Designing an antibody Fv against co-chaperonin GroES

Target, GroES: MRLKPLGDRVVVKVIQAEEVTKGGVILPGTAKEKPQQGEVVAVGTGEYIDGKKVELEVKVGDRVIFSKYAGTEVKLDGEEYLLLRESDILAIIE

Starting heavy (HC) and light (LC) chains, each numbered sequentially: VH: EVQLVQSGAEVKKPGESLKISCKGSGYTFTSYYIGWVRQMPGKGLEWMGDIFPGDSSTYYSEKFKVQVTISADKSISTAYLQWSSLKASDTAMYYCARGLTQFGDKLAYWGQGTLVTVSS VL: DIVMTQTPLSLSVTPGQPASISCRSSQSLVFDNGNNALHWYLQKPGQSPQLLIYEASNRFEGVPDRFSGSGSGTDFTLKISRVEAEDVGVYYCMQNLQAPETFGQGTKVEIK

Predicted structure:
């Protein structure tokens, strides 16, 4: 993995097929935006807020739910990634 | 060389069940959305819903949610569209299509279509 | 549901002349990242739809550069700088900002 996100950014890839919830992920409520799952493969170093560094809550290896139209698509060495801000992540699947 | 090959045309009677298929090749099947699109005779295109085979998540247009089931069998790289009880109004061409990228469902690669004719 | 309205619904064009198709959405199609969730398809007679333009202005691979897309928000345009015989068919705009994803009614392009 050669993509290093800066600040509050997070790199995700699509979930591989080995451990997938039956019937997909159930989210609260609206028909407007479809969520997508991904796996966090890199995290940024955090942002300074009021002079203090605030580190990211998501960690490499986390399974996350995000809006499928958030973020920026990145292709590197034939692999597809999505670069998100942490605020684009709706939930961590534990 | 992304290919989606759909099952052959069907002639059915109202009330019968039907399952049509869409086999993907030339790419990692579990990493891309497969969407289903209906085209009634002489009409435009209607999005029915989609599936992400990697996590089996499905999303349906409300118009079709109780009428069809979308599923996939990742062991044979195949997505399905299924009716439990066909109606004459289900007569249409049905397309499957794969997303352009792994994120989102900008439908880019289309199957050849499956004509379903439902008549009494 | 987001309603997609195309104009005109039918277009008869002399070969070599330009053509322009408008698509208007009932609400803005701009993502938080600034991209537009608006895509253009061509369905040639007897064929499956094919992607021409994605995210308002990007040509899909293999699509000739006489096709271009523009617009943002609610108003979008597909242009063909010089219509050729192989360009006949029905053109659709489509939004995938939110479910249900919706297509315009289609614009039939014919050669005079």
């Amino acid at each position: 993995m050669r993509l290093k996100p800066l600040g509050d950014r997070v790199v995700v890839k699509v979930i591989q097929a080995e451990e997938v919830t039956k019937g997909g992920v159930i989210l609260p409520g609206t028909a407007k935006e479809k969520p997508q799952q991904g796996e966090v493969v890199a995290v940024g170093t955090g942002e300074y807020i009021d002079g203090k560094k605030v580190e990211l809550e998501v960690k490499v290896g986390d399974r996350v739910i995000f809006s499928k139209y958030a973020g920026t698509e990145v292709k590197l060495d034939g692999e597809e990634y999505l670069l998100l801000r942490e605020s684009d992540i709706l939930a961590i699947i534990e | 060389e992304v290919q989606l090959v759909q099952s052959g045309a069907e002639v059915k009677k109202p009330g019968e069940s039907l399952k049509i298929s869409c086999k993907g090749s030339g790419y990692t099947f579990t990493s891309y959305y497969i969407g289903w699109v209906r085209q009634m005779p002489g009409k435009g295109l209607e999005w029915m819903g989609d599936i992400f085979p990697g996590d089996s998540s499905t999303y349906y247009s409300e118009k079709f949610k109780v009428q069809v089931t979308i599923s996939a069998d990742k062991s044979i790289s195949t997505a399905y569209l299924q009716w439990s009880s066909l109606k004459a109004s289900d007569t249409a061409m049905y397309y499957c299509a794969r997303g352009l990228t792994q994120f989102g469902d900008k439908l880019a690669y289309w199957g050849q279509g499956t004509l379903v004719t439902v008549s009494s | 549901d987001i309603v997609m309205t195309q104009t005109p619904l039918s277009l008869s064009v002399t070969p070599g002349q330009p053509a322009s198709i408008s698509c208007r959405s009932s609400q803005s199609l701009v993502f938080d990242n600034g991209n537009n969730a608006l895509h253009w398809y061509l369905q040639k007679p007897g064929q499956s739809p094919q992607l021409l333009i994605y995210e308002a202005s990007n040509r899909f691979e293999g699509v000739p550069d006489r096709f271009s897309g523009s617009g943002s928000g609610t108003d979008f345009t597909l242009k063909i700088s010089r219509v050729e015989a192989e360009d006949v068919g029905v053109y659709y705009c489509m939004q995938n900002l939110q479910a249900p994803e919706t297509f315009g009614q289609g614009t039939k392009v014919e050669i005079k």

Every structure and effect on binding here comes from computation, not experiment.

1. Q: Is the predicted effect on affinity of HC tyrosine 32 to phenylalanine, glycine 54 to threonine and threonine 101 to aspartate positive, negative, or null? A: Strongly negative, and the candidate cannot be placed reliably. The mutations remove hydroxyls from HC Tyr32 and Thr101, which hydrogen-bond to target Glu80 and Glu73 respectively. Aspartate may also repel Glu73.

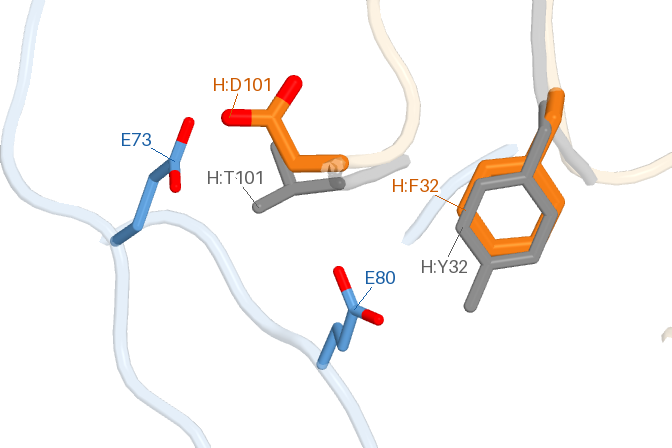
HC threonine 101 to aspartate and tyrosine 32 to phenylalanine on the earlier pose, with old side chains gray, new ones orange, and target Glu73 and Glu80 blue. The close-ups each come from a single predicted structure, whose polar contacts are dashed; the text goes by what most predictions agree on, which may be fewer bonds.

2. Q: How would modelled binding shift with HC threonine 101 to glutamine, LC asparagine 96 to glutamine and LC leucine 97 to histidine? A: It would likely weaken greatly. In the incumbent, HC Thr101 bonds to target Glu73, and the LC Asn96 backbone to target Tyr69. Larger residues may fit poorly, but no dependable structure confirms this.

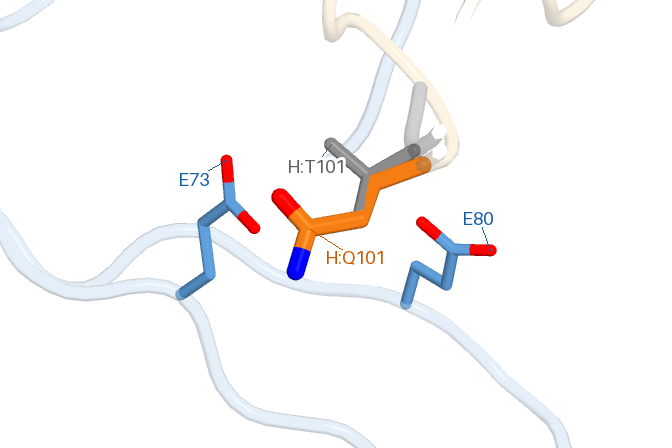
HC threonine 101 to glutamine on the earlier pose, near target Glu73 and Glu80.

3. Q: Is HC glutamine 102 to arginine expected to enhance or reduce affinity? A: It is expected to reduce it sharply. HC Gln102 rests against target Val14 and Glu80. Arginine may be too long there despite the nearby acid, though its placement is uncertain.

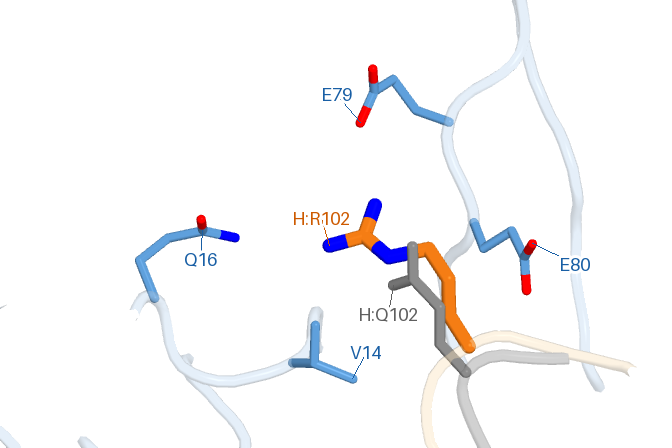
HC glutamine 102 to arginine on the earlier pose, near target Val14 and Glu80.

4. Q: Is the computed effect of HC serine 57 to alanine positive, negative, or null? A: Positive, and this candidate becomes the incumbent. Serine has no stable partner, whereas alanine's methyl meets target Gln36. The binder also shifts: HC Asp50 trades its salt bridge from target Lys34 to Lys68, and HC Tyr32 loses its bond to target Glu80. The gain may reflect this wider rearrangement.

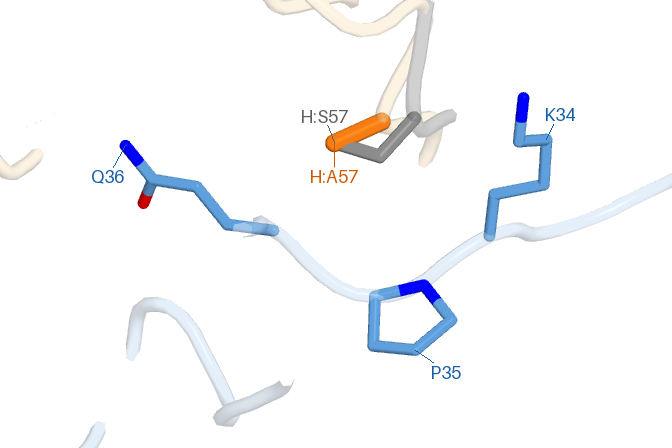
HC serine 57 to alanine in the new pose, near target Pro35 and Gln36.

5. Q: How would predicted binding shift with HC alanine 57 to serine, glutamine 102 to arginine and phenylalanine 103 to leucine? A: It would likely weaken greatly, and no trustworthy pose emerges. Besides undoing a gain and repeating an unfavorable arginine, the candidate removes a ring nestled among target Val14, Phe66, Tyr81 and Leu82.

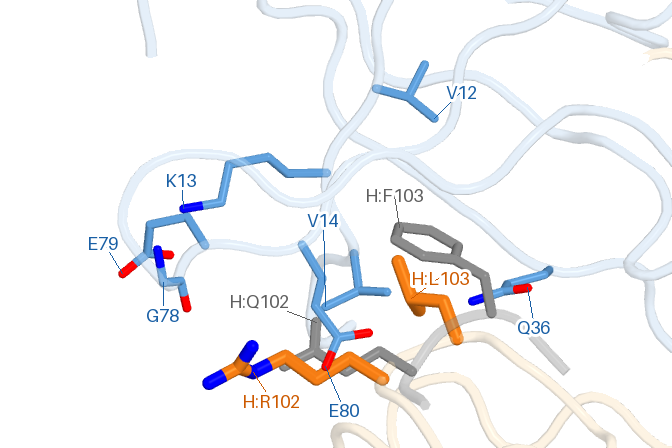
HC phenylalanine 103 to leucine and glutamine 102 to arginine on the earlier pose, near target Val14 and Glu80.

6. Q: Are HC aspartate 50 to glutamate, tyrosine 59 to alanine and glycine 104 to glutamine expected to enhance or reduce affinity? A: A large reduction is expected. HC Asp50 and Tyr59 both hold target Lys68 in the incumbent. That grip may be disturbed, but the candidate's contacts are unresolved.

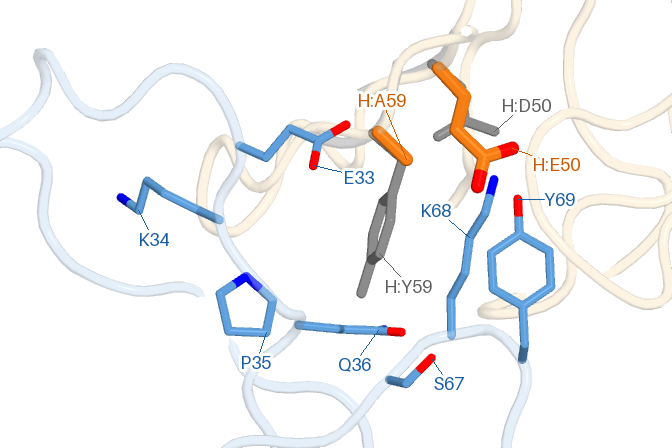
HC tyrosine 59 to alanine and aspartate 50 to glutamate on the earlier pose, near target Gln36 and Lys68.

7. Q: Is the predicted effect of HC aspartate 55 to glycine, serine 56 to arginine and tyrosine 59 to phenylalanine positive, negative, or null? A: Strongly negative. HC Gly55 gives up target Gln36 and Gln37, and the arginine finds no lasting partner. HC Phe59 touches target Lys34 and Pro35 but loses tyrosine's bonds to the target backbone at Gln36 and Lys68, suggesting that the hydroxyl matters.

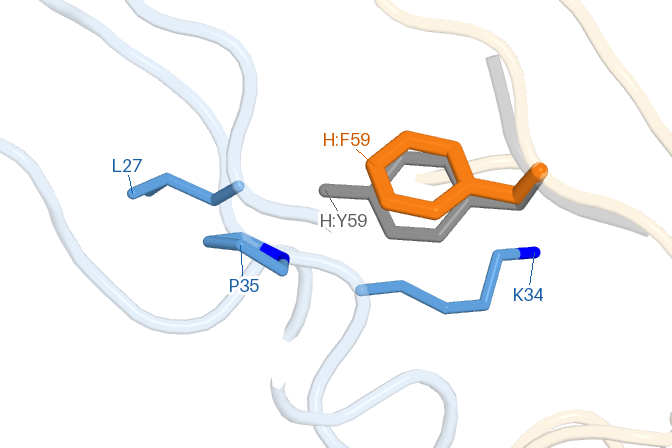
HC tyrosine 59 to phenylalanine in the new pose, near target Lys34 and Pro35.

8. Q: How would modelled binding shift with HC tyrosine 32 to lysine, phenylalanine 52 to arginine and phenylalanine 103 to methionine? A: It would likely weaken greatly. The lysine forms a salt bridge with target Glu80, and the arginine bonds to target Gln36. Yet both phenylalanine replacements leave target Val14, and methionine also loses target Phe66 and Tyr81. Polar gains apparently cannot repay the lost aromatic packing.

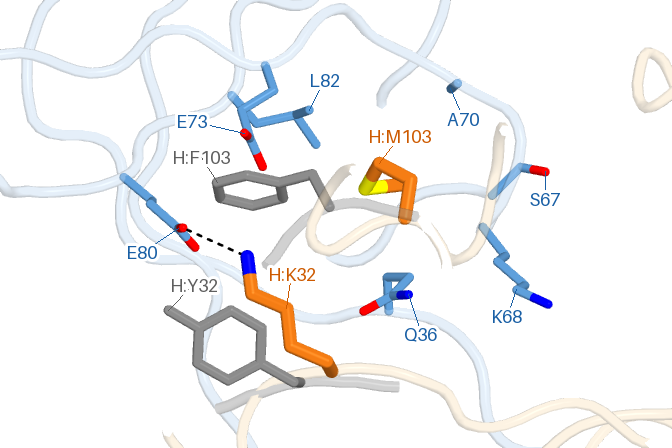
HC phenylalanine 103 to methionine and tyrosine 32 to lysine, near target Lys68, Glu80 and Leu82.

9. Q: Is HC aspartate 55 to serine expected to enhance or reduce affinity? A: It is expected to enhance it, and the mutation is kept. Aspartate bonds to the backbone of target Gln37; serine bonds to target Gln36 instead, while still touching Gln37. A small, neutral hydroxyl may suit these amides better.

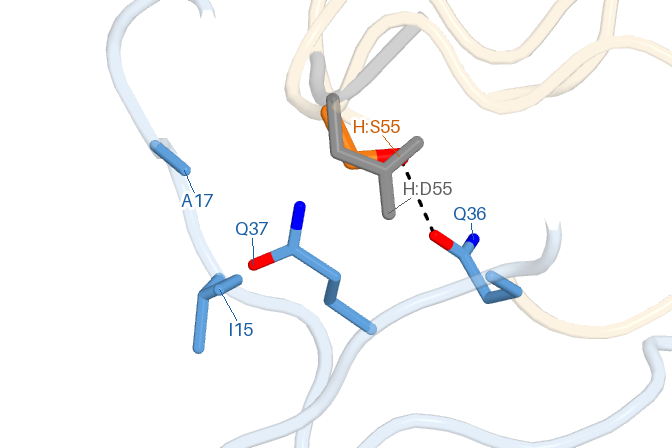
HC aspartate 55 to serine, near target Gln36 and Gln37.

10. Q: Is the computed effect of HC serine 31 to aspartate, serine 55 to glycine and glycine 104 to aspartate positive, negative, or null? A: Strongly negative. The binder sits differently, losing the bonds from HC Ser55 to target Gln36 and from the HC Gly104 backbone to target Glu73. Neither aspartate finds a stable partner, and Glu73 may repel HC Asp104.

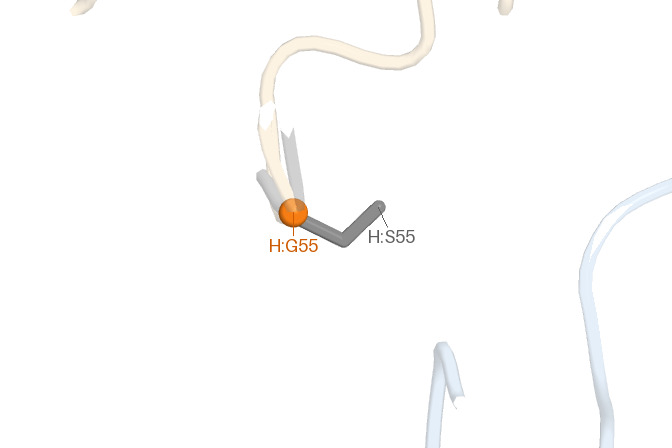
HC serine 55 to glycine in the new pose, with no target residue close enough to draw.

11. Q: How would predicted binding shift with HC serine 31 to methionine, phenylalanine 103 to tryptophan and glycine 104 to lysine? A: It would probably strengthen, and all three carry forward. Methionine reaches target Val14, where serine was idle. Tryptophan occupies phenylalanine's hydrophobic patch and adds target Gln36 and Glu80. Lysine lies along target Glu73 and bonds to the target backbone at Lys68, Ala70 and Gly71. This candidate alone cannot apportion the credit.

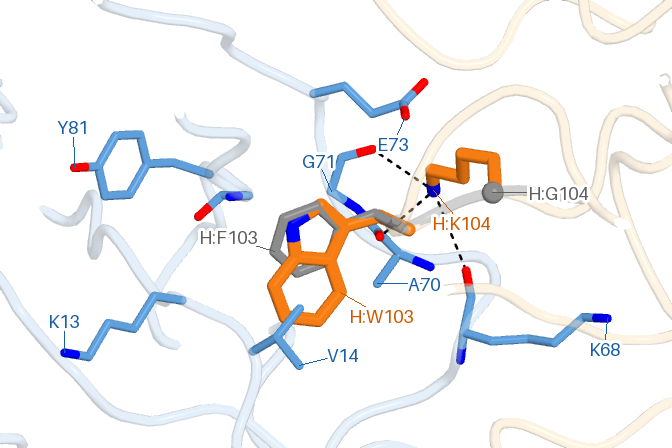
HC phenylalanine 103 to tryptophan and glycine 104 to lysine, near target Val14, Gly71, Glu73 and Leu82.

12. Q: Are HC alanine 57 to serine, threonine 101 to lysine and glutamine 102 to tyrosine expected to enhance or reduce affinity? A: A large reduction is expected. Serine gains bonds to the target backbone, but HC Lys101 and Tyr102 merely graze target Glu73 and Glu80, losing their predecessors' hydrogen bonds. Fit seems to matter more here than complementary charge.

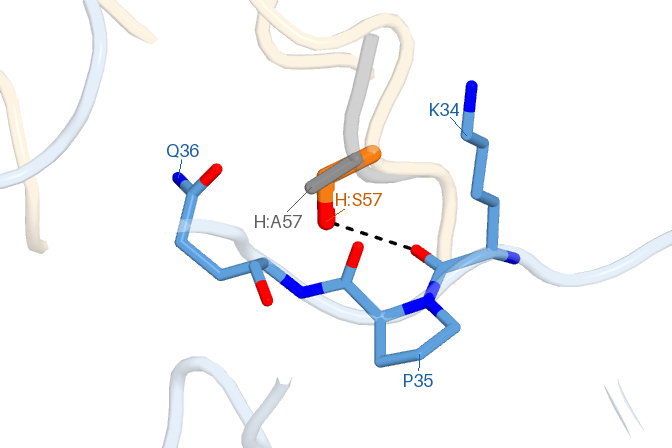
HC alanine 57 to serine, near target Lys34 and Gln36.

13. Q: Is the predicted effect of HC lysine 104 to asparagine positive, negative, or null? A: Negative. Asparagine only brushes target Glu73 and loses the bonds to the target backbone at Lys68, Ala70 and Gly71. This isolates a contribution from lysine, probably through its reach and charged amine.

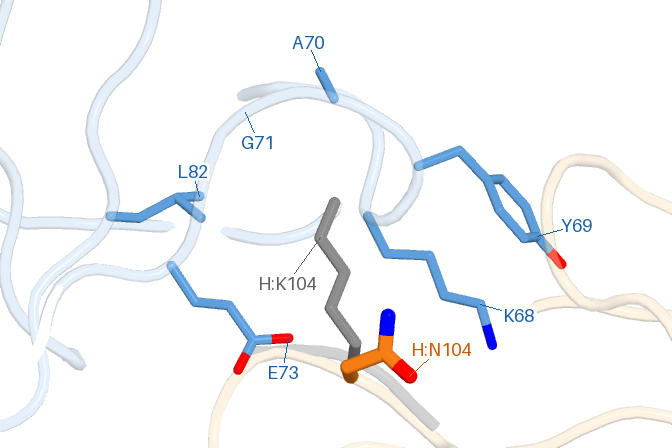
HC lysine 104 to asparagine, near target Lys68, Ala70, Gly71 and Glu73.

14. Q: How would modelled binding shift with HC aspartate 50 to glycine? A: It would likely weaken greatly. The salt bridge to target Lys68 vanishes, and HC Tyr33 releases target Gln36 and Lys68. The aspartate appears to organize its neighbors as well as pair with the charge.

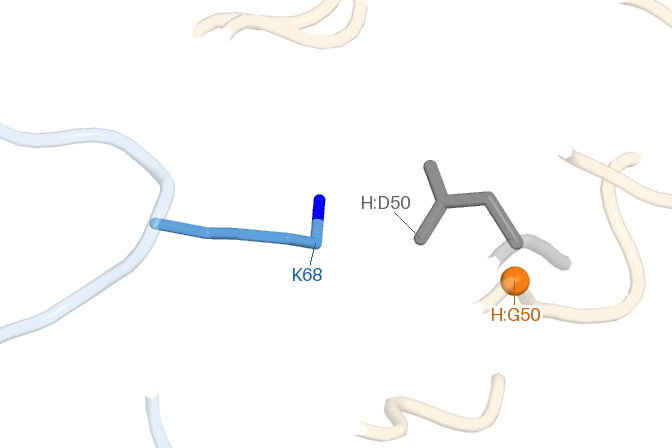
HC aspartate 50 to glycine, near target Lys68.

15. Q: Are HC tryptophan 103 to proline, HC lysine 104 to arginine and LC alanine 56 to glycine expected to enhance or reduce affinity? A: They are expected to reduce it. Proline retains target Leu82 but abandons most of the hydrophobic patch, a plausible cost. Arginine exchanges lysine's hydrogen bonds for the backbone of target Tyr69. LC position 56 has no consistent target contact either way.

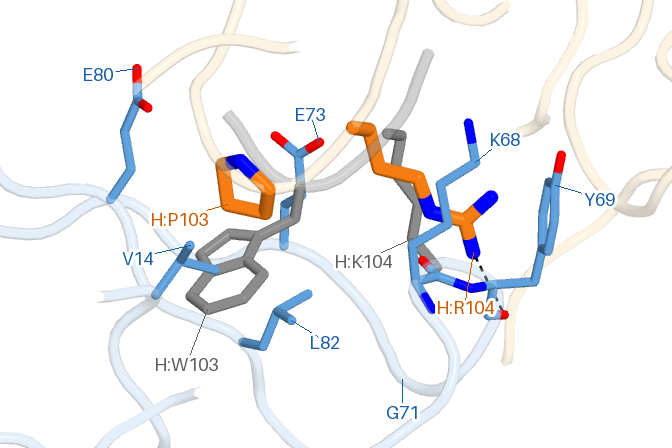
HC tryptophan 103 to proline and lysine 104 to arginine, near target Tyr69, Glu73 and Leu82.

The best design is candidate 11, predicted to bind far better than the start. It carries HC Met31, Ser55, Ala57, Trp103 and Lys104: VH: EVQLVQSGAEVKKPGESLKISCKGSGYTFTMYYIGWVRQMPGKGLEWMGDIFPGSSATYYSEKFKVQVTISADKSISTAYLQWSSLKASDTAMYYCARGLTQWKDKLAYWGQGTLVTVSS VL: DIVMTQTPLSLSVTPGQPASISCRSSQSLVFDNGNNALHWYLQKPGQSPQLLIYEASNRFEGVPDRFSGSGSGTDFTLKISRVEAEDVGVYYCMQNLQAPETFGQGTKVEIK

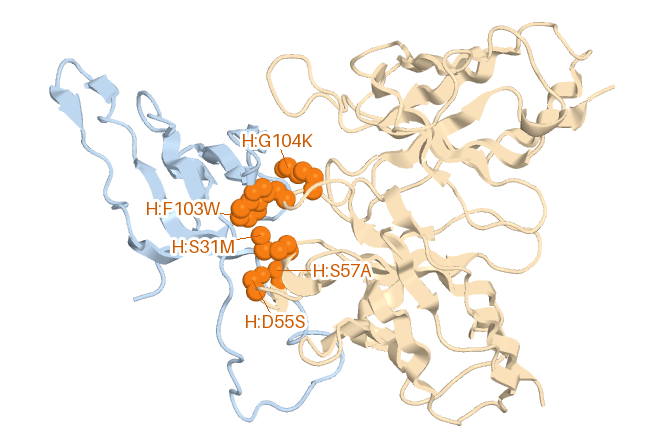
The final complex, with the target pale blue, the binder pale orange and mutated side chains as orange spheres.

The predictions favor a large aromatic at HC 103 against target Val14, Phe66, Tyr81 and Leu82, with HC Phe52 and perhaps Met31 also covering Val14. They favor lysine at HC 104 to reach the target's loop backbone, and HC Asp50 and Tyr59 around target Lys68. Beside target Gln36, small residues do best: serine at HC 55 and alanine at HC 57. They disfavor removing the HC Asp50 side chain or placing arginine at HC 102. Replacing HC Thr101, shrinking HC 103, and using glycine at HC 55 or aspartate at HC 104 also look unfavorable, although these appear only alongside other mutations.